User: What surface does this minibinder cover on its target, an Imm-5-like domain-containing protein from the Terrabacteria group?

Target: MKTIDRKVGRHVSEDIYHSVETKLHRGNQILFDQESECLRGLIDLMGGQKHRTLVMWAFECAQAPLTILKARYPLEDRPGNALKAAAVWARGDIKMPEAKRAILDAHAFAKEIVNPVDIALVHAVGQAASTVHVATHALGLPFYELTSIVFEQGIDGFRDAVSVKINEYHKRLTYWQIHIDDVARPWAPFLLDGTNQKNRNLRSQTDDARRTQRKDRTGTDQR

Starting binder: SEEEEDKKELKEDIEELEELHKEFLKYAKKFDKLRKNGEDYSKYRKKALKVFKKILDVFPEIYFFQPYANEDEQDLMNDVYRDLKKYGEELEE

Predicted complex (target, then binder):
């Protein structure tokens, strides 16, 4: 129990980055999840969004990691191809199996990378692209992009950079929330279905987060 | 729902990963013990490397479904990642 340091006006156990630091010390490859206190506001905001809003937000936010990856790996097309395939999928011009292939190829590129910052950026791009499938995938973008920032800045320097990025996520998500119904673009029909877009609980809870899924469904998906 | 189907697929992938992880550790630990004792480790090096490659083949699909992972599933993914790093350089020599 850490109760002796009262000069900060809060208990040390309420540090919103404590779980991030714990995961960094353990050597985890992903440092954020649905329970990260620093993401509570963002995750709540995301849970109230239309699927299309999260798709546009994720595609826009993914441009930052993609730009870094293109600069560092100029001959590598897999991360960019995943976002291109996702955009075509979101329009309804291809189906999930083709787009998922491109996204899996992007994630597979991580096997060829040594730098953990760049590995996390690859996965952030892949998660952004897969947001077309189910809105929950949008969570993966910040989980991995913020992980890349922690790895780059280190234990003593990450807090300000993470805070700035989270604020940017909020601002851009609010923008897309306001403007999504004014966007004139083609959308796959499943992205226009309102029943997929309300009151998501995006935070994990141990007892009710478990489901199983047969893989053979993806070959016959009408979406 | 699509999300419920995805969680089922993740669960199956995690179960496969858990089995591969146990198999990898069995061979990797034996490899490491024999190597440290100066004994012939070549059999267990080959076995560990075969499982290592299978684990790498499962990971892209797990990353695809990662946002659905609960704390225990995330812990397994991270345990596997750390174990592959712990043994990986010596196995690939």
């Amino acid at each position: 129990m850490k109760t002796i340091d009262r000069k900060v006006g809060r208990h040390v156990s309420e540090d919103i980055y404590h779980s991030v630091e714990t995961k960094l010390h353990r050597g985890n490859q992903i440092l954020f999840d649905q329970e990260s206190e620093c993401l509570r506001g963002l995750i709540d905001l995301m849970g109230g969004q239309k699927h299309r809003t999260l798709v546009m937000w994720a595609f826009e936010c993914a441009q930052a990691p993609l730009t870094i990856l293109k600069a560092r790996y100029p001959l590598e097309d897999r991360p960019g191809n995943a976002l291109k395939a996702a955009a075509v999928w979101a329009r309804g011009d291809i189906k999930m199996p083709e787009a998922k292939r491109a996204i899996l190829d992007a994630h597979a590129f991580a096997k060829e990378i040594v730098n953990p910052v760049d590995i996390a950026l690859v996965h952030a791009v892949g998660q952004a692209a897969s947001t077309v499938h189910v809105a929950t995938h949008a969570l993966g973008l910040p989980f991995y992009e913020l992980t890349s920032i922690v790895f780059e800045q280190g234990i003593d320097g990450f807090r300000d950079a993470v805070s700035v990025k989270i604020n940017e996520y909020h601002k851009r998500l609010t923008y897309w929330q306001i403007h999504i119904d004014d966007v004139a673009r083609p959308w796959a029909p499943f992205l226009l279905d309102g029943t997929n877009q309300k009151n998501r609980n995006l935070r994990s809870q141990t007892d009710d987060a478990r489901r199983t899924q047969r893989k053979d469904r993806t070959g016959t998906d009408q979406r | 729902s699509e999300e419920e189907e995805d969680k089922k697929e993740l669960k199956e992938d995690i179960e496969e990963l858990e089995e591969l992880h146990k198999e990898f550790l069995k061979y990797a630990k034996k490899f490491d013990k024999l190597r440290k004792n100066g004994e012939d480790y070549s059999k267990y090096r080959k076995k560990a490397l075969k499982v290592f490659k299978k684990i790498l083949d499962v990971f892209p699909e797990i990353y695809f479904f990662q946002p659905y992972a609960n704390e225990d599933e995330q812990d397994l993914m991270n345990d596997v990642y750390r174990d592959l790093k712990k043994y990986g350089e010596e196995l690939e020599e």

Reply: It covers a mostly helical face, where binder helix 2 lies against target L104, H107, H123 and H137. Helix 3 meets the target loop around N28, and helix 1 reaches the arginine-rich tail. All structures and binding outcomes here are computed, not measured. Each mutant builds on the best design so far, the baseline, and is compared with it.

User: What does E61D do?

Reply: E61, in helix 2, forms a salt bridge with target K100. Shortening it is predicted to weaken binding. Aspartate only grazes that lysine, probably lacking the reach.

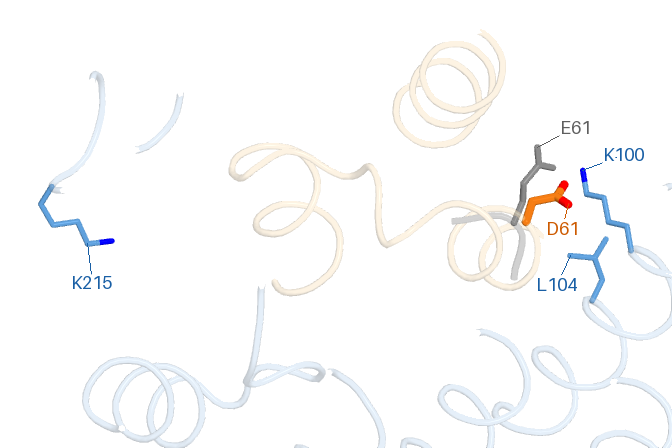
E61D near target K100 and L104, with the old side chain gray, the new orange and target residues blue. In every panel, a dashed line is a polar contact in that particular model; the text follows the consensus of the predictions, so the two can differ.

User: And P67V?

Reply: P67, in helix 2, rests against target Q127, T136 and H137. Predicted affinity rises sharply, making this the baseline. The binder shifts, and valine trades target Q127 for L139, suggesting a better hydrophobic fit.

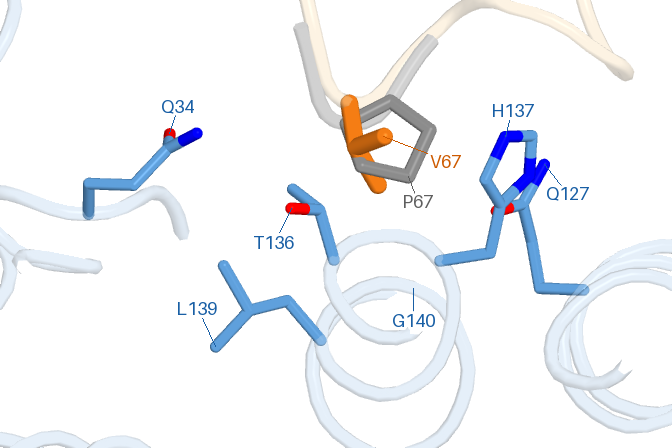
P67V among target T136, H137 and L139.

User: What about Y63I+N78Y?

Reply: Y63, in helix 2, touches target Q29, H107, H123 and Y144; N78, in helix 3, hydrogen-bonds to target Q29's backbone. The predicted loss is large. Both positions let go of Q29, which may matter, but neither replacement can be singled out.

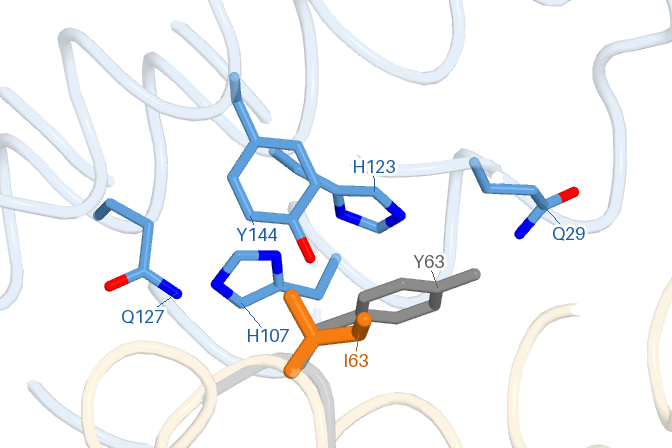
Y63I near target Q29, H107 and H123.

User: How does F64S+Q66F fare?

Reply: In helix 2, F64 nestles among target I103, L104, H133 and H137, while Q66 touches target I30. Computed binding drops steeply. No reliable bound arrangement emerges; serine plausibly leaves a cavity, though Q66F may contribute.

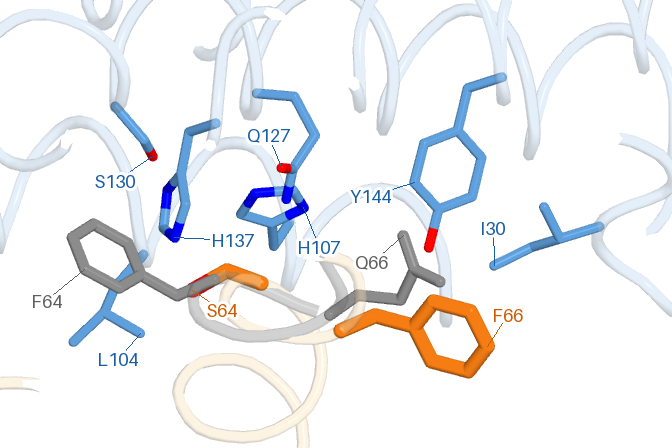
F64S+Q66F with target I30, L104 and H137.

User: What happens with Y63K?

Reply: The tyrosine lies against target H107, H123 and Y144. The modelled interaction gets weaker. Lysine hydrogen-bonds to target Q29 and Y144, but a flexible chain probably suits the histidines less than a flat ring does.

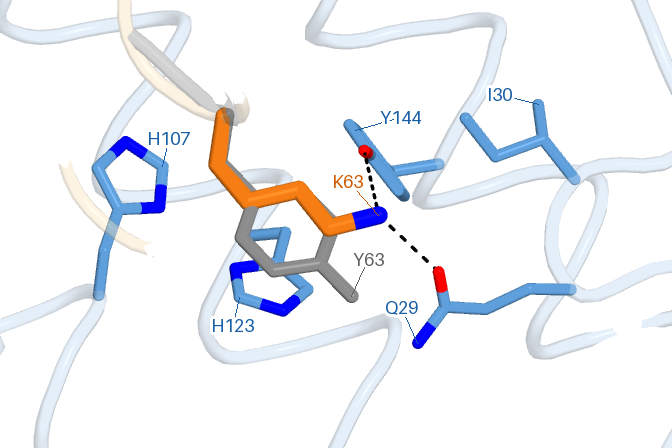
Y63K beside target Q29, H123 and Y144.

User: And F59L+F65N?

Reply: Both sit in helix 2, where F59 has no lasting target contact and F65 only brushes target K100. The pair is predicted to strengthen binding and joins the baseline. L59 stays uninvolved and N65 grazes target H137, which explains little. The benefit may be indirect: the binder shifts, and its E12 and D13 form salt bridges with target R217.

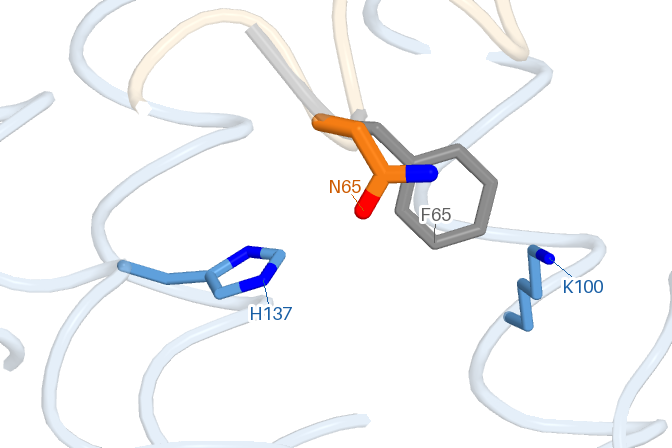
F65N with target K100 and H137.

User: What does Y63D do?

Reply: Y63 now leans on target H107 and H123. Predicted affinity falls. Aspartate still touches both, but the binder moves and loses its bridges to target R217. The ring may help hold it in place.

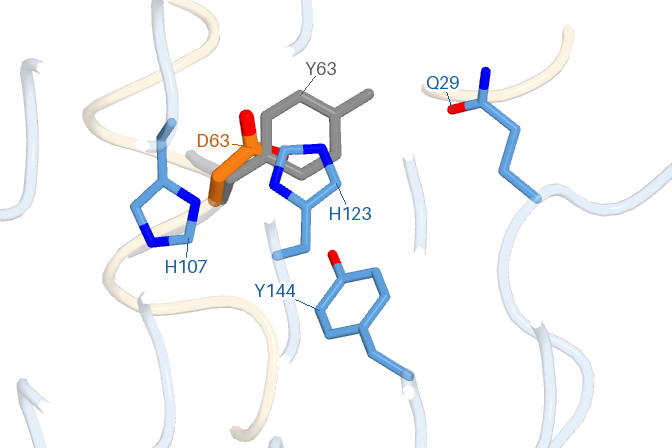
Y63D beside target H107 and H123.

User: How about E5L+N78D?

Reply: E5, in helix 1, has no stable partner; N78 hydrogen-bonds to target N28 and Q29. Computed binding goes up, and both replacements carry forward. L5 lies against target R217, which now pairs with binder E2, D6 and E9 instead of E12 and D13. D78 keeps the hydrogen bonds and adds packing against target Q29. Either site could account for the gain.

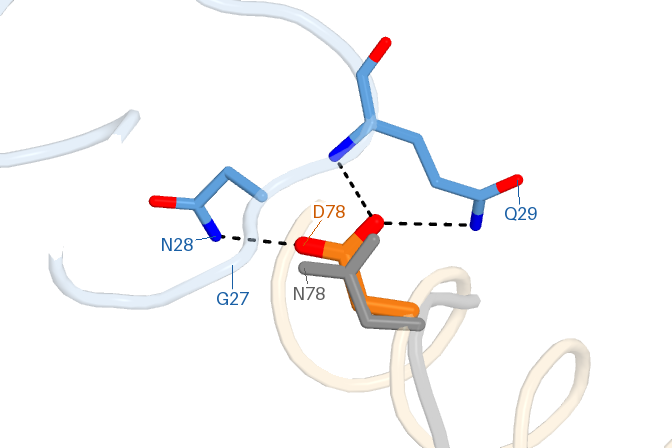
N78D at target G27, N28 and Q29.

User: And E9L+E12I, in helix 1?

Reply: E9 pairs with target R217, and E12 touches target R214. This mutant brings a predicted loss. L9 finds no regular partner, I12 meets target R211, and the other R217 bridges disappear. Removing acids probably reduces attraction to the basic tail.

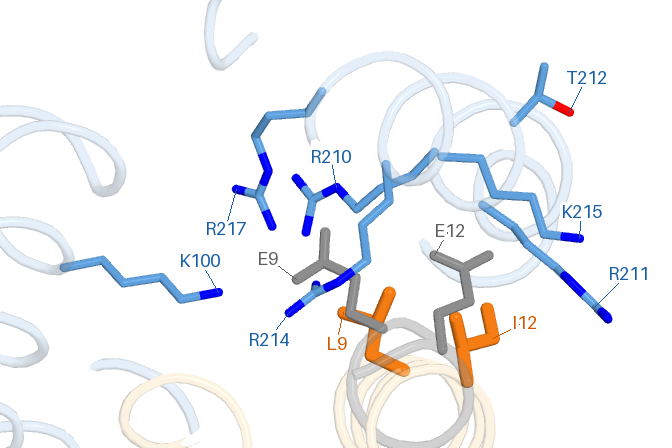
E9L+E12I near target R211, R214 and R217.

User: What about D78R+Y81N, in helix 3?

Reply: D78 hydrogen-bonds to target N28 and Q29, while Y81 rests on target Q29 and I119. Predicted affinity is about level, so the baseline stands. R78 nears the like charge of target R26 but bonds to target N28, and N81 bonds to target Q29. Gains and losses may cancel.

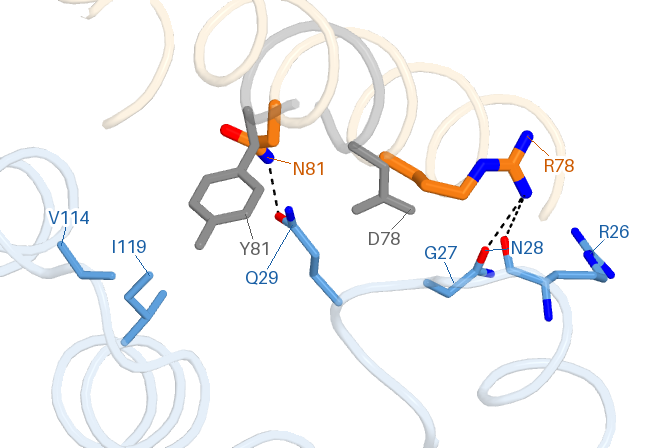
D78R+Y81N with target R26, N28 and Q29.

User: How does E2H+V67T compare?

Reply: E2, in helix 1, bridges to target R217 and R223; V67 touches target T136, H137 and L139. The modelled interaction weakens. Histidine gives up the salt bridges, and threonine loses target T136. Lost charge, added polarity at 67, or both could be responsible.

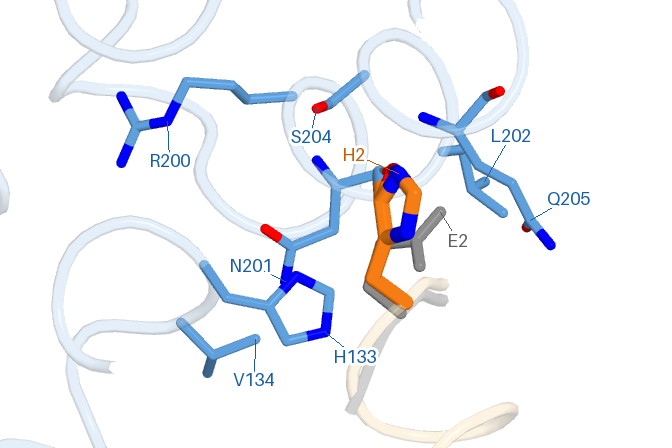
E2H near target H133 and V134.

User: And K11D?

Reply: K11, in helix 1, only skims target D207. Computed binding is essentially unchanged, and the baseline stays. Aspartate makes no persistent contact, consistent with a peripheral position.

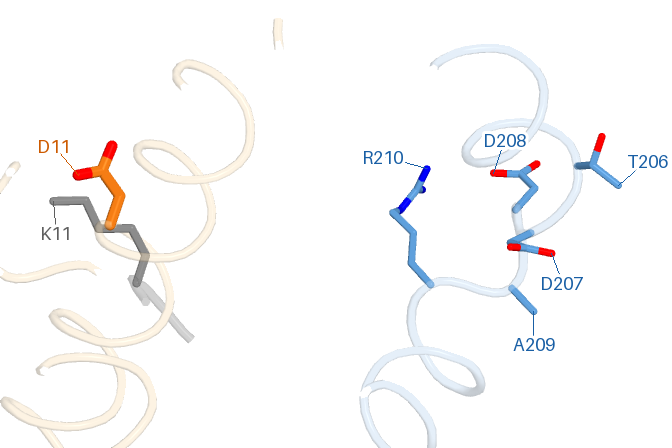
K11D near target D207 and R210.

User: What happens with F64I?

Reply: F64 spans from target I103 and L104 to S130, H133 and H137. Predicted affinity falls sharply. Isoleucine keeps the first group and adds target H107, but no longer packs against the second. Hydrophobicity apparently needs the ring's size and shape here.

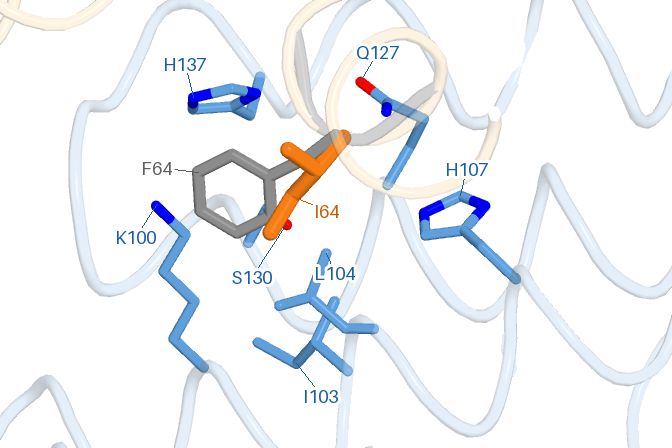
F64I among target I103, L104, S130 and H137.

User: What about E9D+L56E?

Reply: E9 pairs with target R217, and L56, in helix 2, touches target K111. The modelled interaction holds steady, so neither replacement is kept. D9 bridges to target R203 and R214, while E56 still touches the lysine. The tail seems to offer an acid alternative partners.

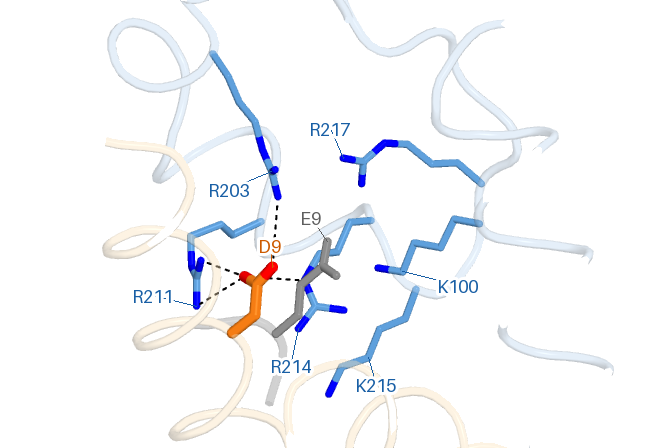
E9D with target R203, R214 and R217.

User: And D13Q+P60T?

Reply: D13, in helix 1, pairs with target R214; P60, in helix 2, sits against target L104 and A108. Together the replacements are predicted to weaken binding greatly. Glutamine loses the bridge, and threonine swaps target L104 for H107. Charge and fit may both suffer.

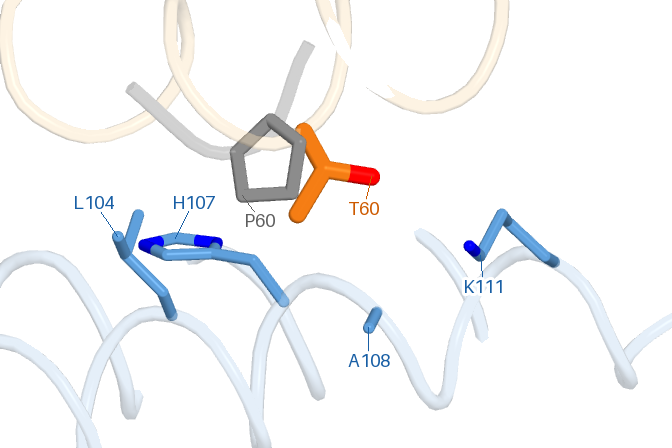
P60T beside target L104, H107 and A108.

User: What does P60F do?

Reply: From the same proline contacts, target L104 and A108, the result is a large predicted loss. The binder cannot be placed reliably; phenylalanine is probably too bulky for this spot.

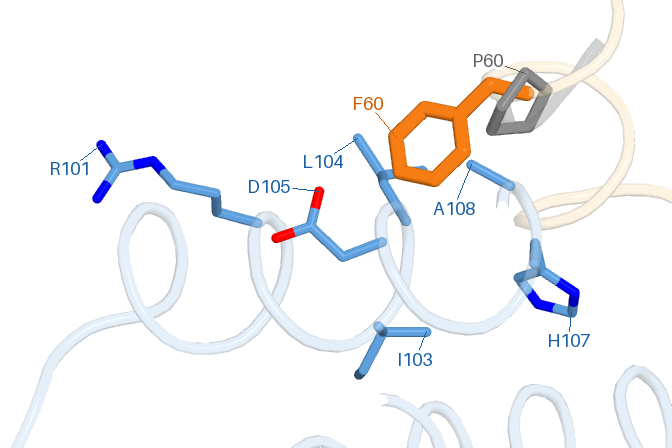
P60F overlaid on the baseline's pose, near target L104, H107 and A108.

User: And Y63H?

Reply: Y63 lies against target H107 and H123. Predicted affinity hardly moves, and tyrosine stays. Histidine keeps those contacts and hydrogen-bonds to target H123 and Y144, suggesting that another flat, polar ring can serve.

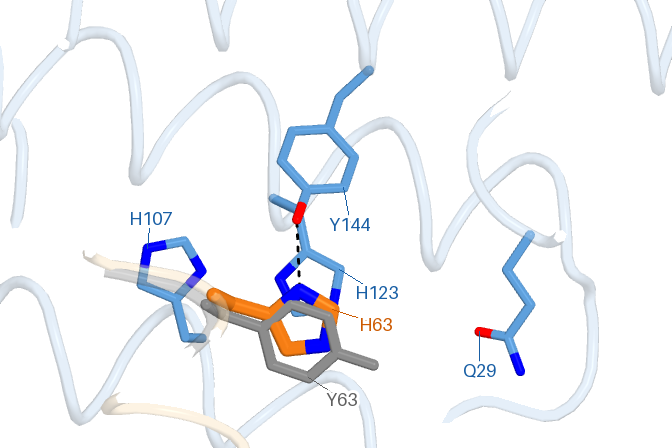
Y63H among target H107, H123 and Y144.

User: Which design is best overall?

Reply: The one carrying E5L+F59L+F65N+P67V+N78D, with a confidently modelled interface and far stronger predicted binding than the start.

Final binder: SEEELDKKELKEDIEELEELHKEFLKYAKKFDKLRKNGEDYSKYRKKALKVFKKILDVLPEIYFNQVYANEDEQDLMDDVYRDLKKYGEELEE

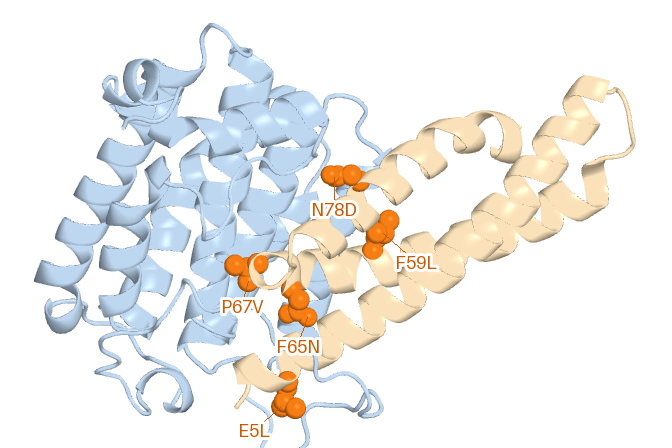
The final complex, with the target pale blue, the binder pale orange and replaced side chains as orange spheres.

User: What does this target want from a binder?

Reply: The predictions favor a closely fitting helix 2: compact proline at 60 against target L104 and A108, glutamate at 61 long enough to reach target K100, tyrosine or histidine at 63, phenylalanine filling the pocket at 64, and valine at 67 beside target L139.

Around that core, they favor helix 1 acids at 2, 6, 9 and 13 facing the target's arginines, and a side chain at 78 that hydrogen-bonds to target N28. That evidence comes from contacts and paired replacements, so it is less certain, as is the individual worth of binder L5, L59 and N65. They argue against bulk at 60, shortening 61, removing the ring at 63 or 64, and stripping negative charge from helix 1 where it meets the tail.